Engineer: The target is a DNA-binding MarR family transcriptional regulator: MDTPVEAAIRAWLRLDAAFAAFNADLMAVHGLTGAQLGMLRLVAEFGGTTTLADLRTRLSLHPASLGQLIARLADKGLVAVSPDPDDQRRRVVQLTTAGERMIAEAPLAGPVRLRQELLDPEVLASLTEGFELAVEAFGLTDYAPNGRIRR

The starting minibinder is: MPSIAEFLESPEGRAAIERYKEAVKRYEAGESDEELRELIRFIRELAEEAEDEDELDLIYYEFEVDVELLEELRRRR

Folding the sequences together gives this model.
């Protein structure tokens, strides 16, 4: 019989292993990491055209991490990157036809998988509370993102 | 003086970007890291001249700088 702490550890390990197996399948079938697919979907959420600045602000990513993700998507032909006509220091990121097709064909990855089903709002509220508590329970509050970008 | 955007679009800026990408490939193939370290210093100097986060985004995007690679080289002997 598991103690409460042992039960919680096993539940976490089951979720972690499930995501790892899913991400391996995503790479094997579609050639994308979960992060790459998530970025592609985020560009779609901006209506298919956005900027590096908008993406950085939404995700609170370091510029190098953002740049690398976008460059890899551009190399795959899933987005096109061009100068902003109003400000040469900015880059416009635009979803291509291939990118739209990838989003339509690929499964949801990462946390946005919660959108695949019409979950009861009460279930979602419980997940929200549980995830917030987990950060504190693992003692990882200092590692949680705060939205600041360092140069 | 030229803006960061003007420099990166110039023949000199494009050449620096290409040299960096080739230096990364040579390093990953097991060759010397001397040119890679020189180019990383150059990129950091550009980043220090950046006036805002938009210019930093531009520099890091164009060079495709990887934070993990920078940390790896920082631990050299």
């Amino acid at each position: 019989m598991d103690t409460p702490v042992e039960a919680a550890i096993r539940a976490w390990l089951r979720l972690d292993a499930a995501f790892a197996a899913f991400n391996a399948d995503l790479m094997a079938v579609h050639g994308l990491t979960g992060a790459q697919l998530g970025m592609l979907r985020l560009v779609a959420e901006f209506g298919g055209t956005t900027t590096l600045a908008d993406l950085r602000t939404r995700l609170s990513l370091h510029p190098a991490s953002l740049g690398q993700l976008i460059a890899r998507l551009a190399d795959k032909g899933l987005v096109a990157v061009s100068p902003d006509p109003d400000d040469q220091r900015r880059r416009v990121v635009q979803l291509t036809t291939a990118g739209e097709r990838m989003i339509a064909e690929a499964p949801l990855a990462g946390p946005v998988r919660l959108r695949q089903e019409l979950l009861d709002p009460e279930v979602l509220a419980s997940l929200t509370e549980g995830f917030e508590l987990a950060v504190e329970a693992f003692g990882l509050t200092d590692y949680a993102p705060n939205g600041r970008i360092r140069r | 003086m030229p803006s960061i955007a003007e420099f990166l679009e110039s023949p000199e800026g494009r050449a620096a970007i290409e040299r960096y990408k080739e230096a990364v490939k040579r390093y990953e193939a097991g060759e010397s890291d001397e040119e890679l370290r020189e180019l990383i210093r150059f990129i950091r100097e550009l980043a220090e001249e950046a006036e805002d986060e938009d210019e930093l985004d531009l520099i890091y995007y164009e060079f495709e700088v990887d934070v993990e690679l920078l940390e790896e080289l920082r631990r050299r002997r």

Analyst: All structures and binding outcomes here are computed predictions, not assay measurements.

Engineer: What do you predict A5L+D66P does to target engagement?

Analyst: Probably strengthens it. Binder Leu5 lies against target Gln88 and Arg89, as alanine did, but offers more nonpolar surface. Loop residue Pro66 gives up a hydrogen bond to target Gln68. Elsewhere, binder Glu55 and Glu71 gain salt bridges to target Arg89 and Arg150. Either replacement could be responsible, and both enter the working design.

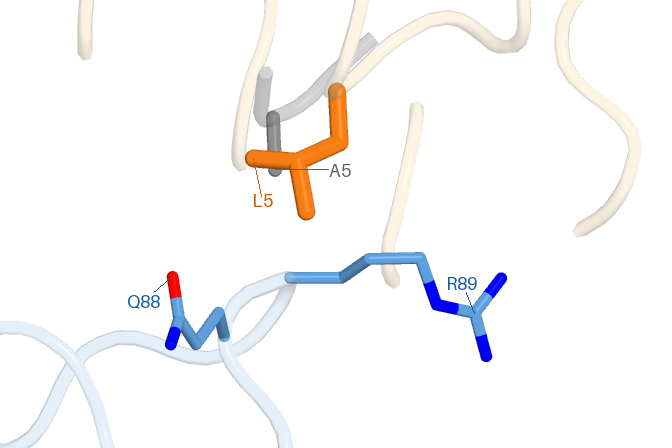
A5L beside target Gln88 and Arg89, with the old side chain gray, the new one orange and target residues blue. Throughout, dashed lines are the polar contacts of just the one model drawn; the text goes by what most predictions agree on, which may be fewer bonds.

Engineer: Should V65A be considered a gain-of-binding variant?

Analyst: No, it's predicted to be neutral. This loop valine only grazes target Ala64 and Gln68, so there is probably little to lose when alanine falls out of contact. The working design keeps valine.

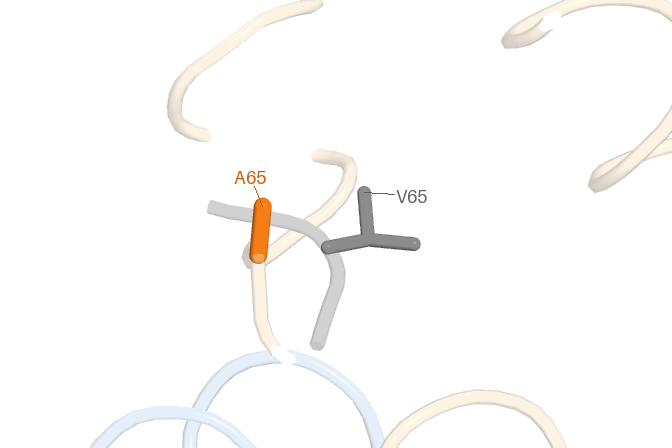
V65A, with no target residue near enough to draw.

Engineer: Is binding impaired by L5A+E55K?

Analyst: Yes, severely in the prediction, with no reliable binding pose. Alanine trims the contact with target Gln88 and Arg89, while lysine puts a positive charge where binder Glu55 paired with that arginine. Repulsion is plausible, though not isolated here. Neither is kept.

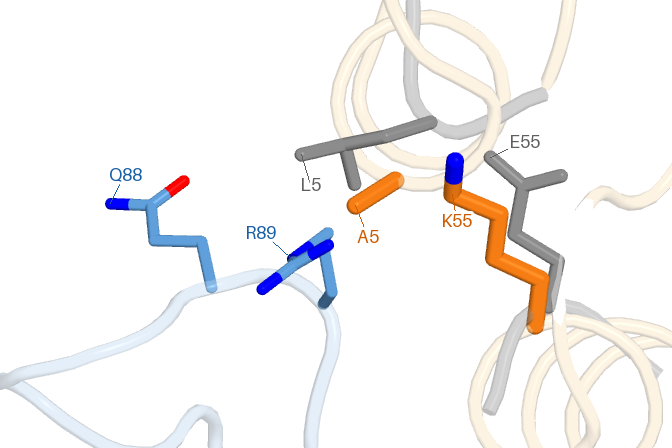
L5A+E55K with target Gln88 and Arg89.

Engineer: Is L5A+Y61F+V65A predicted to strengthen or weaken binding?

Analyst: Predicted to weaken it, so it's dropped. Two binder side chains shrink, and Tyr61, which rests on target Leu52, Gly67, Ala71 and Val81, loses its hydroxyl. The resulting complex is too uncertain to show which loss matters.

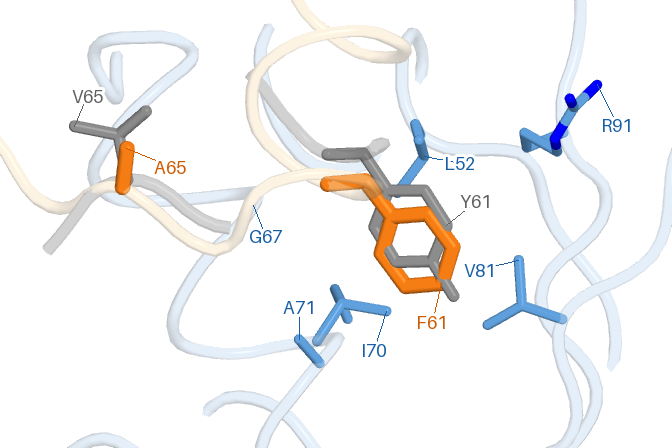
Y61F+V65A with target Leu52, Gly67, Ile70, Ala71, Val81 and Arg91.

Engineer: Is binding preserved in A47E+A50W+Y60Q?

Analyst: No, predicted binding falls sharply, and the variant is discarded without a dependable pose. Binder Ala47 and Ala50 hydrogen-bond through their backbones to target Arg151, which larger side chains might disturb. Glutamine also removes the ring covering target His62, Pro63 and Ala64.

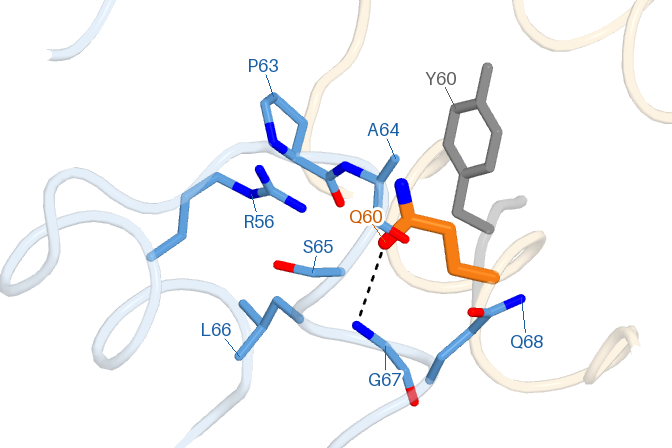
Y60Q with target Arg56 and Pro63 through Gln68.

Engineer: Predict the consequence of V67A for target engagement.

Analyst: Probably no change. From binder helix 5, either side chain merely brushes target Ala64, Ser65 and Gln68, so the extra methyl groups seem dispensable. The working design is unchanged.

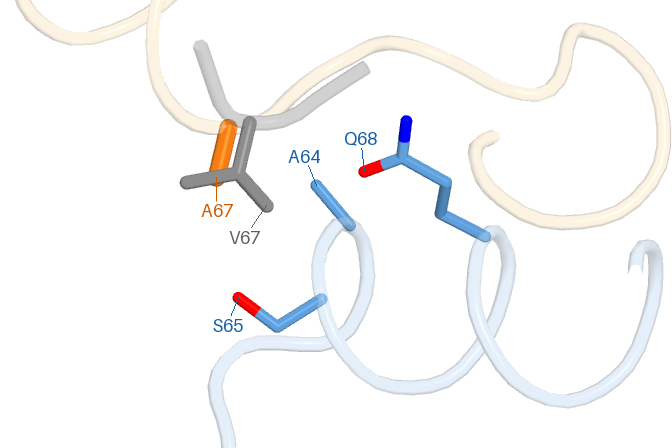
V67A with target Ala64, Ser65 and Gln68.

Engineer: Does L5E+V65M count as a gain-of-binding variant?

Analyst: No, it's predicted to lose binding and isn't kept. Glutamate might seem suited to target Arg89, but it sacrifices leucine's nonpolar packing, while methionine lengthens a marginal loop contact. Without a trustworthy pose, the cause stays open.

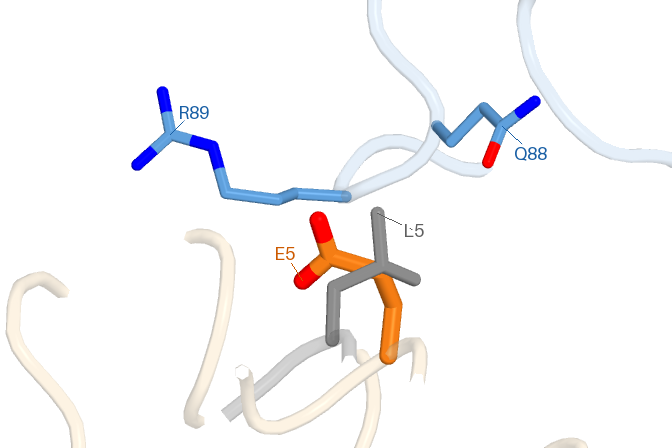
L5E with target Gln88 and Arg89.

Engineer: Does L5A+L56K impair binding?

Analyst: Yes, modelled binding is impaired, so both leucines stay. Besides trimming binder position 5, it puts lysine where Leu56 meets target Pro63 and Arg151. A positive charge probably suits neither neighbor, though the new contacts are unresolved.

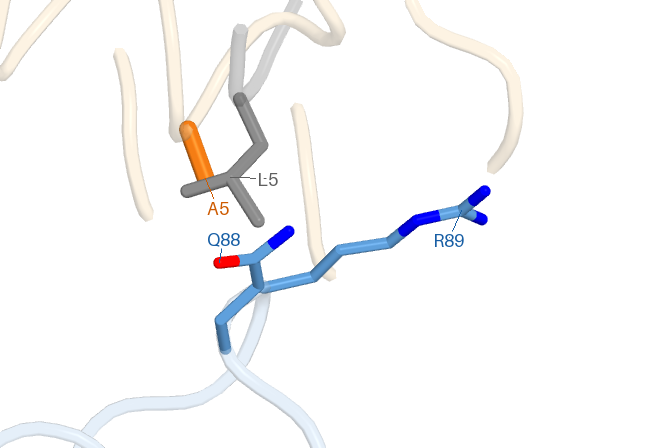
L5A with target Gln88 and Arg89.

Engineer: Would V65W+E68L+R74W strengthen or weaken binding?

Analyst: It's predicted to weaken it and is set aside. Binder Val65 hardly reaches the target, Glu68 has no stable contact, and Arg74 sits near target Arg150. Removing that like-charge pairing sounds helpful, but two tryptophans may be hard to accommodate. No clear pose emerges to check this.

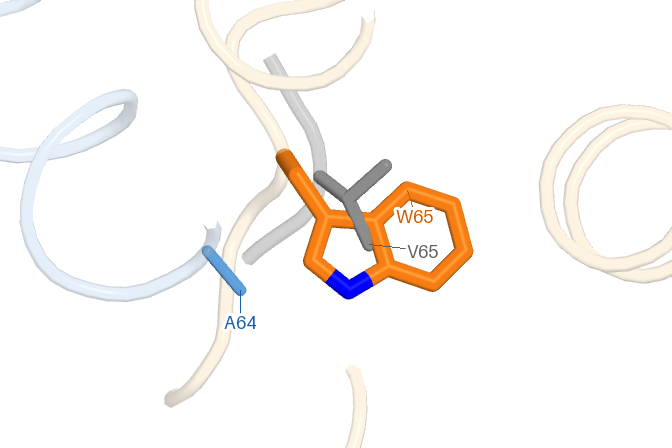
V65W with target Ala64.

Engineer: Does Y60Q+V67Q preserve binding?

Analyst: No, expected binding is reduced, and the binder's placement is uncertain. Again binder Tyr60 loses the ring that lies across target His62, Pro63 and Ala64. That suggests the ring matters, although Y60Q has company both times. Neither replacement carries forward.

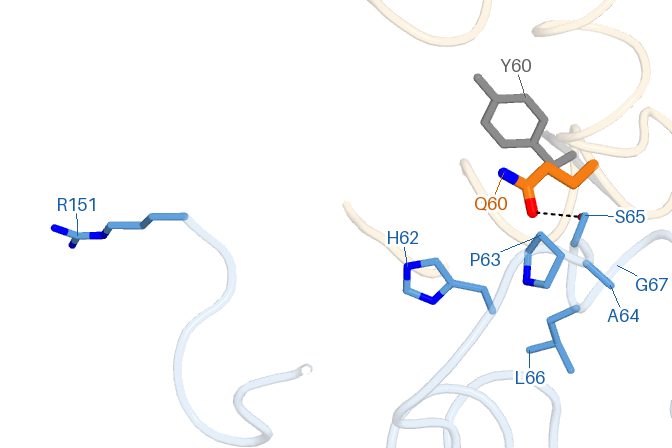
Y60Q with target His62 through Gly67, and Arg151.

Engineer: What should D52W do to target engagement?

Analyst: Probably weaken it. Binder Asp52, in the loop before helix 4, forms a salt bridge with target Arg89 that tryptophan cannot make. The new arrangement is uncertain, so lost charge or added bulk could explain it. Aspartate stays.

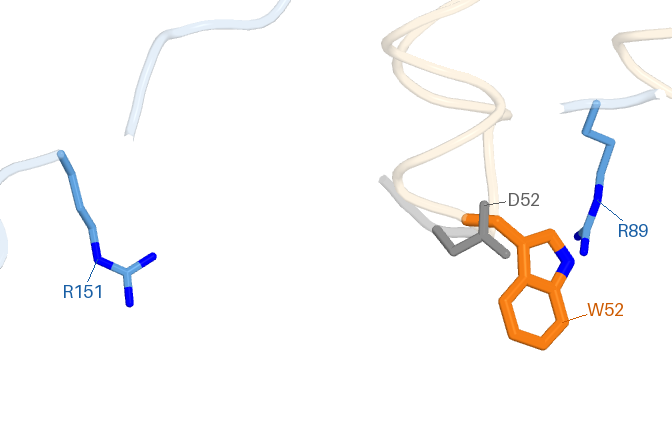
D52W with target Arg89 and Arg151.

Engineer: Is E53H+E62D a gain-of-binding variant?

Analyst: No, it loses predicted binding and yields no convincing pose. Binder Glu53 and Glu62 pair with target Arg56 and Arg91, respectively. Histidine is mostly uncharged and aspartate has less reach, so either bridge could suffer. Both glutamates remain.

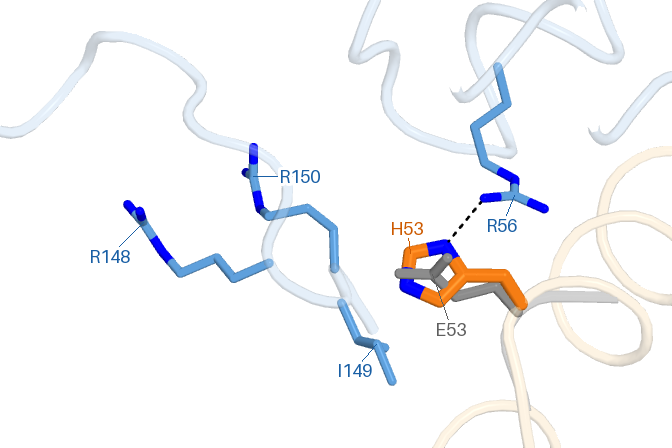
E53H with target Arg56, Arg148, Ile149 and Arg150.

Engineer: Is binding impaired by R44L+E55D+R77S?

Analyst: Not at all; it's predicted to be enhanced. The shorter binder Asp55 retains the bridge to target Arg89, and binder Asp54 now pairs with that arginine too. Binder Arg74 gains a hydrogen bond to target His62. Positions 44 and 77 make no lasting contact, but shedding two positive charges may suit this arginine-rich site. All three join the working design, sharing the credit.

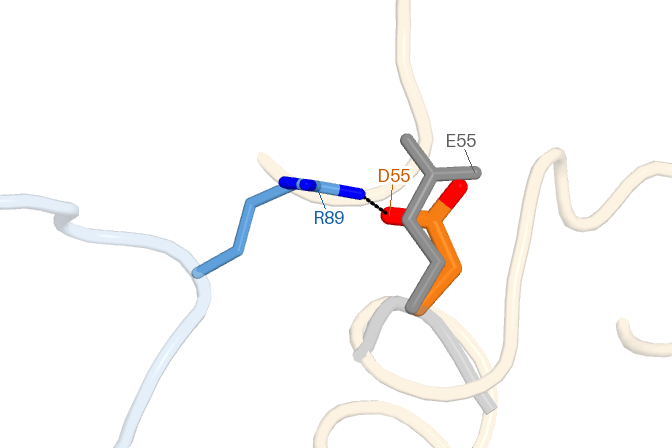
E55D with target Arg89.

Engineer: Is E64A expected to strengthen or weaken binding?

Analyst: Predicted to strengthen it, so it's kept. Binder Glu64 rested on target Ala71, close to the negative Asp75. Alanine makes only light contact but probably relieves that repulsion. Binder Glu28 also gains a salt bridge to target Arg72, while the hydrogen bond to target His62 disappears.

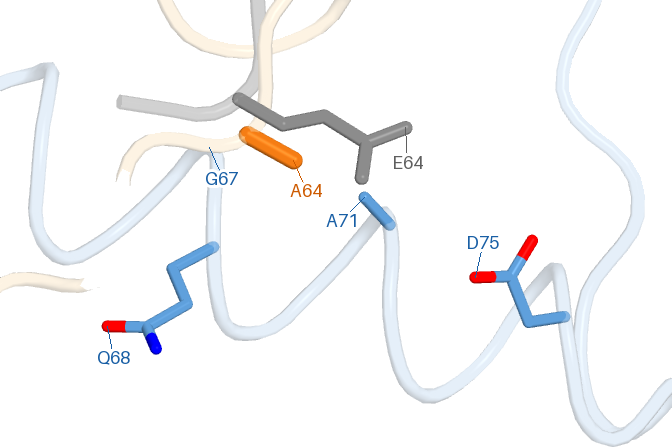
E64A with target Gly67, Gln68, Ala71 and Asp75.

Engineer: Is binding preserved in Y61L?

Analyst: Yes, essentially preserved in the prediction. Leucine keeps contact with target Leu52 and Ile70, trading Ala71 and Val81 for Arg91. This largely nonpolar patch apparently doesn't require a ring. The working design retains tyrosine.

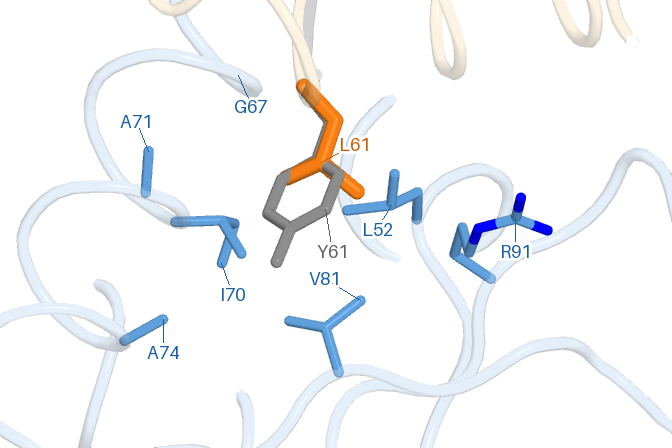
Y61L with target Leu52, Ile70, Ala71, Val81 and Arg91.

Engineer: Predict how R14E+E28L affects target engagement.

Analyst: Probably no change, and neither is adopted. Binder position 14 stays out of contact, while Leu28 forfeits the bridge to target Arg72. New contacts from binder Tyr60 and Arg74 to target Arg151 and Arg150 may compensate, or the bridge may contribute little.

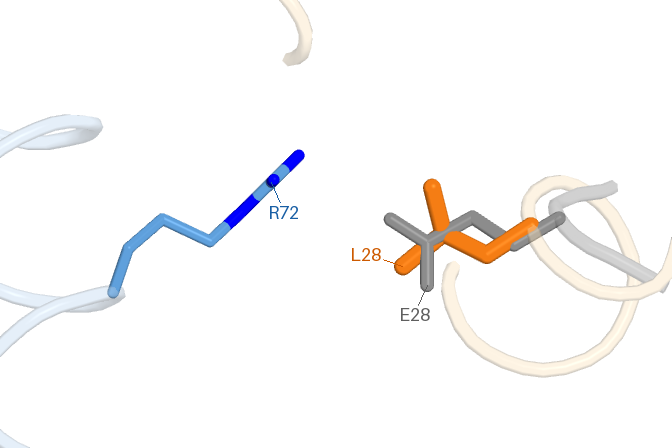
E28L with target Arg72.

Engineer: Should M1P+V67A be considered a gain-of-binding variant?

Analyst: Yes, it gains predicted binding, and both carry forward. Binder Ala67 still touches target Gln68 but loses a backbone hydrogen bond to it, and binder Leu70 now meets target Ala64. Position 1 has no persistent contact, and V67A alone was neutral in an earlier background, so the contacts don't fully explain the gain.

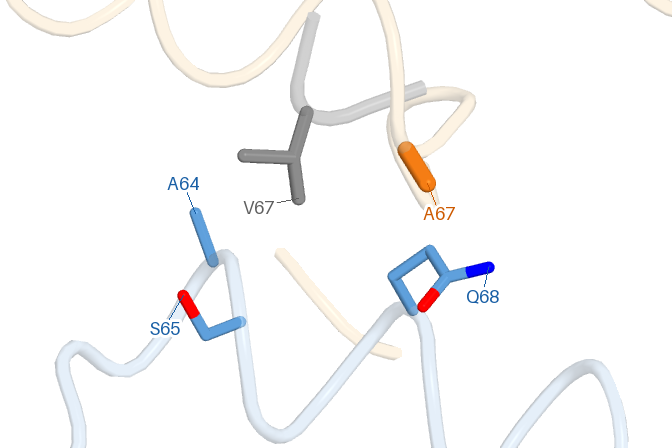
V67A with target Ala64, Ser65 and Gln68.

Engineer: Does D54L+Y61F strengthen or weaken binding?

Analyst: It's predicted to weaken it and is dropped. Binder Leu54 lies against target Arg89 and Arg90 but loses aspartate's salt bridges to both. Phe61 keeps tyrosine's contacts and adds target Leu52. The lost charge is therefore the likelier cause, though it isn't isolated.

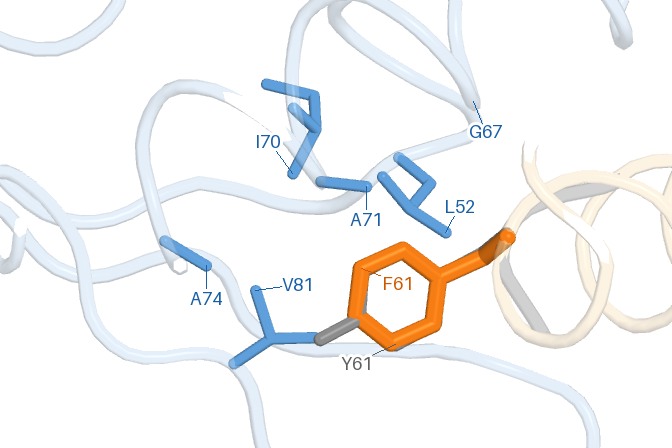
Y61F with target Leu52, Gly67, Ile70, Ala71, Ala74 and Val81.

Engineer: Is binding preserved with E28I+D55F?

Analyst: No, computed binding is greatly reduced, so neither is kept. Binder Ile28 lets go of target Arg72, and Phe55 touches target Arg89 without pairing with its charge. Since losing the Arg72 bridge was tolerated in R14E+E28L, suspicion falls mainly on position 55.

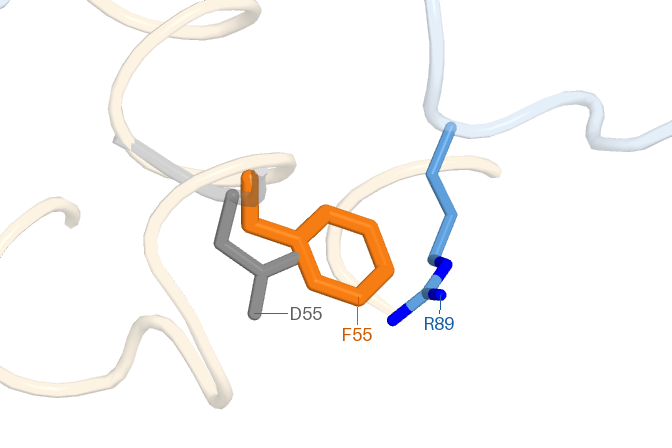
D55F with target Arg89.

Engineer: Which design comes out best overall?

Analyst: The one carrying M1P+A5L+R44L+E55D+E64A+D66P+V67A+R77S, predicted to bind far better than the start, with a confidently modelled interface: PPSILEFLESPEGRAAIERYKEAVKRYEAGESDEELRELIRFILELAEEAEDEDDLDLIYYEFAVPAELLEELRRRS

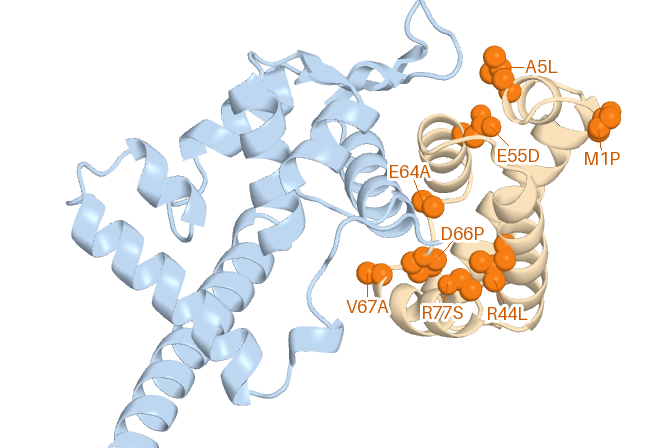
The final complex, with the target pale blue, the binder pale orange and side chains that differ from the start as orange spheres.

Engineer: What does this target want from a binder?

Analyst: The predictions favor acidic side chains in and just before binder helix 4. Asp52, Asp54 and Asp55 surround target Arg89, with Asp54 also reaching target Arg90, while binder Glu53 and Asp57 pair with target Arg56.

They also favor nonpolar packing alongside those charges: binder Leu56 and the Tyr60 ring on target Pro63, and binder Leu5 and Leu58 against target Arg89. At binder position 61, tyrosine or leucine serves the patch around target Ile70. Alanine suffices at binder positions 64 and 67, and the Glu28 bridge appears optional.

They argue against an acid at binder position 64, near target Asp75, and against exchanging the acids at 52 through 55 for neutral or positive side chains. Variants giving up binder Leu5, Leu56 or Tyr60 also fare worse. Most of these warnings come from combined replacements, so they are less certain than the single-change predictions at 52 and 64.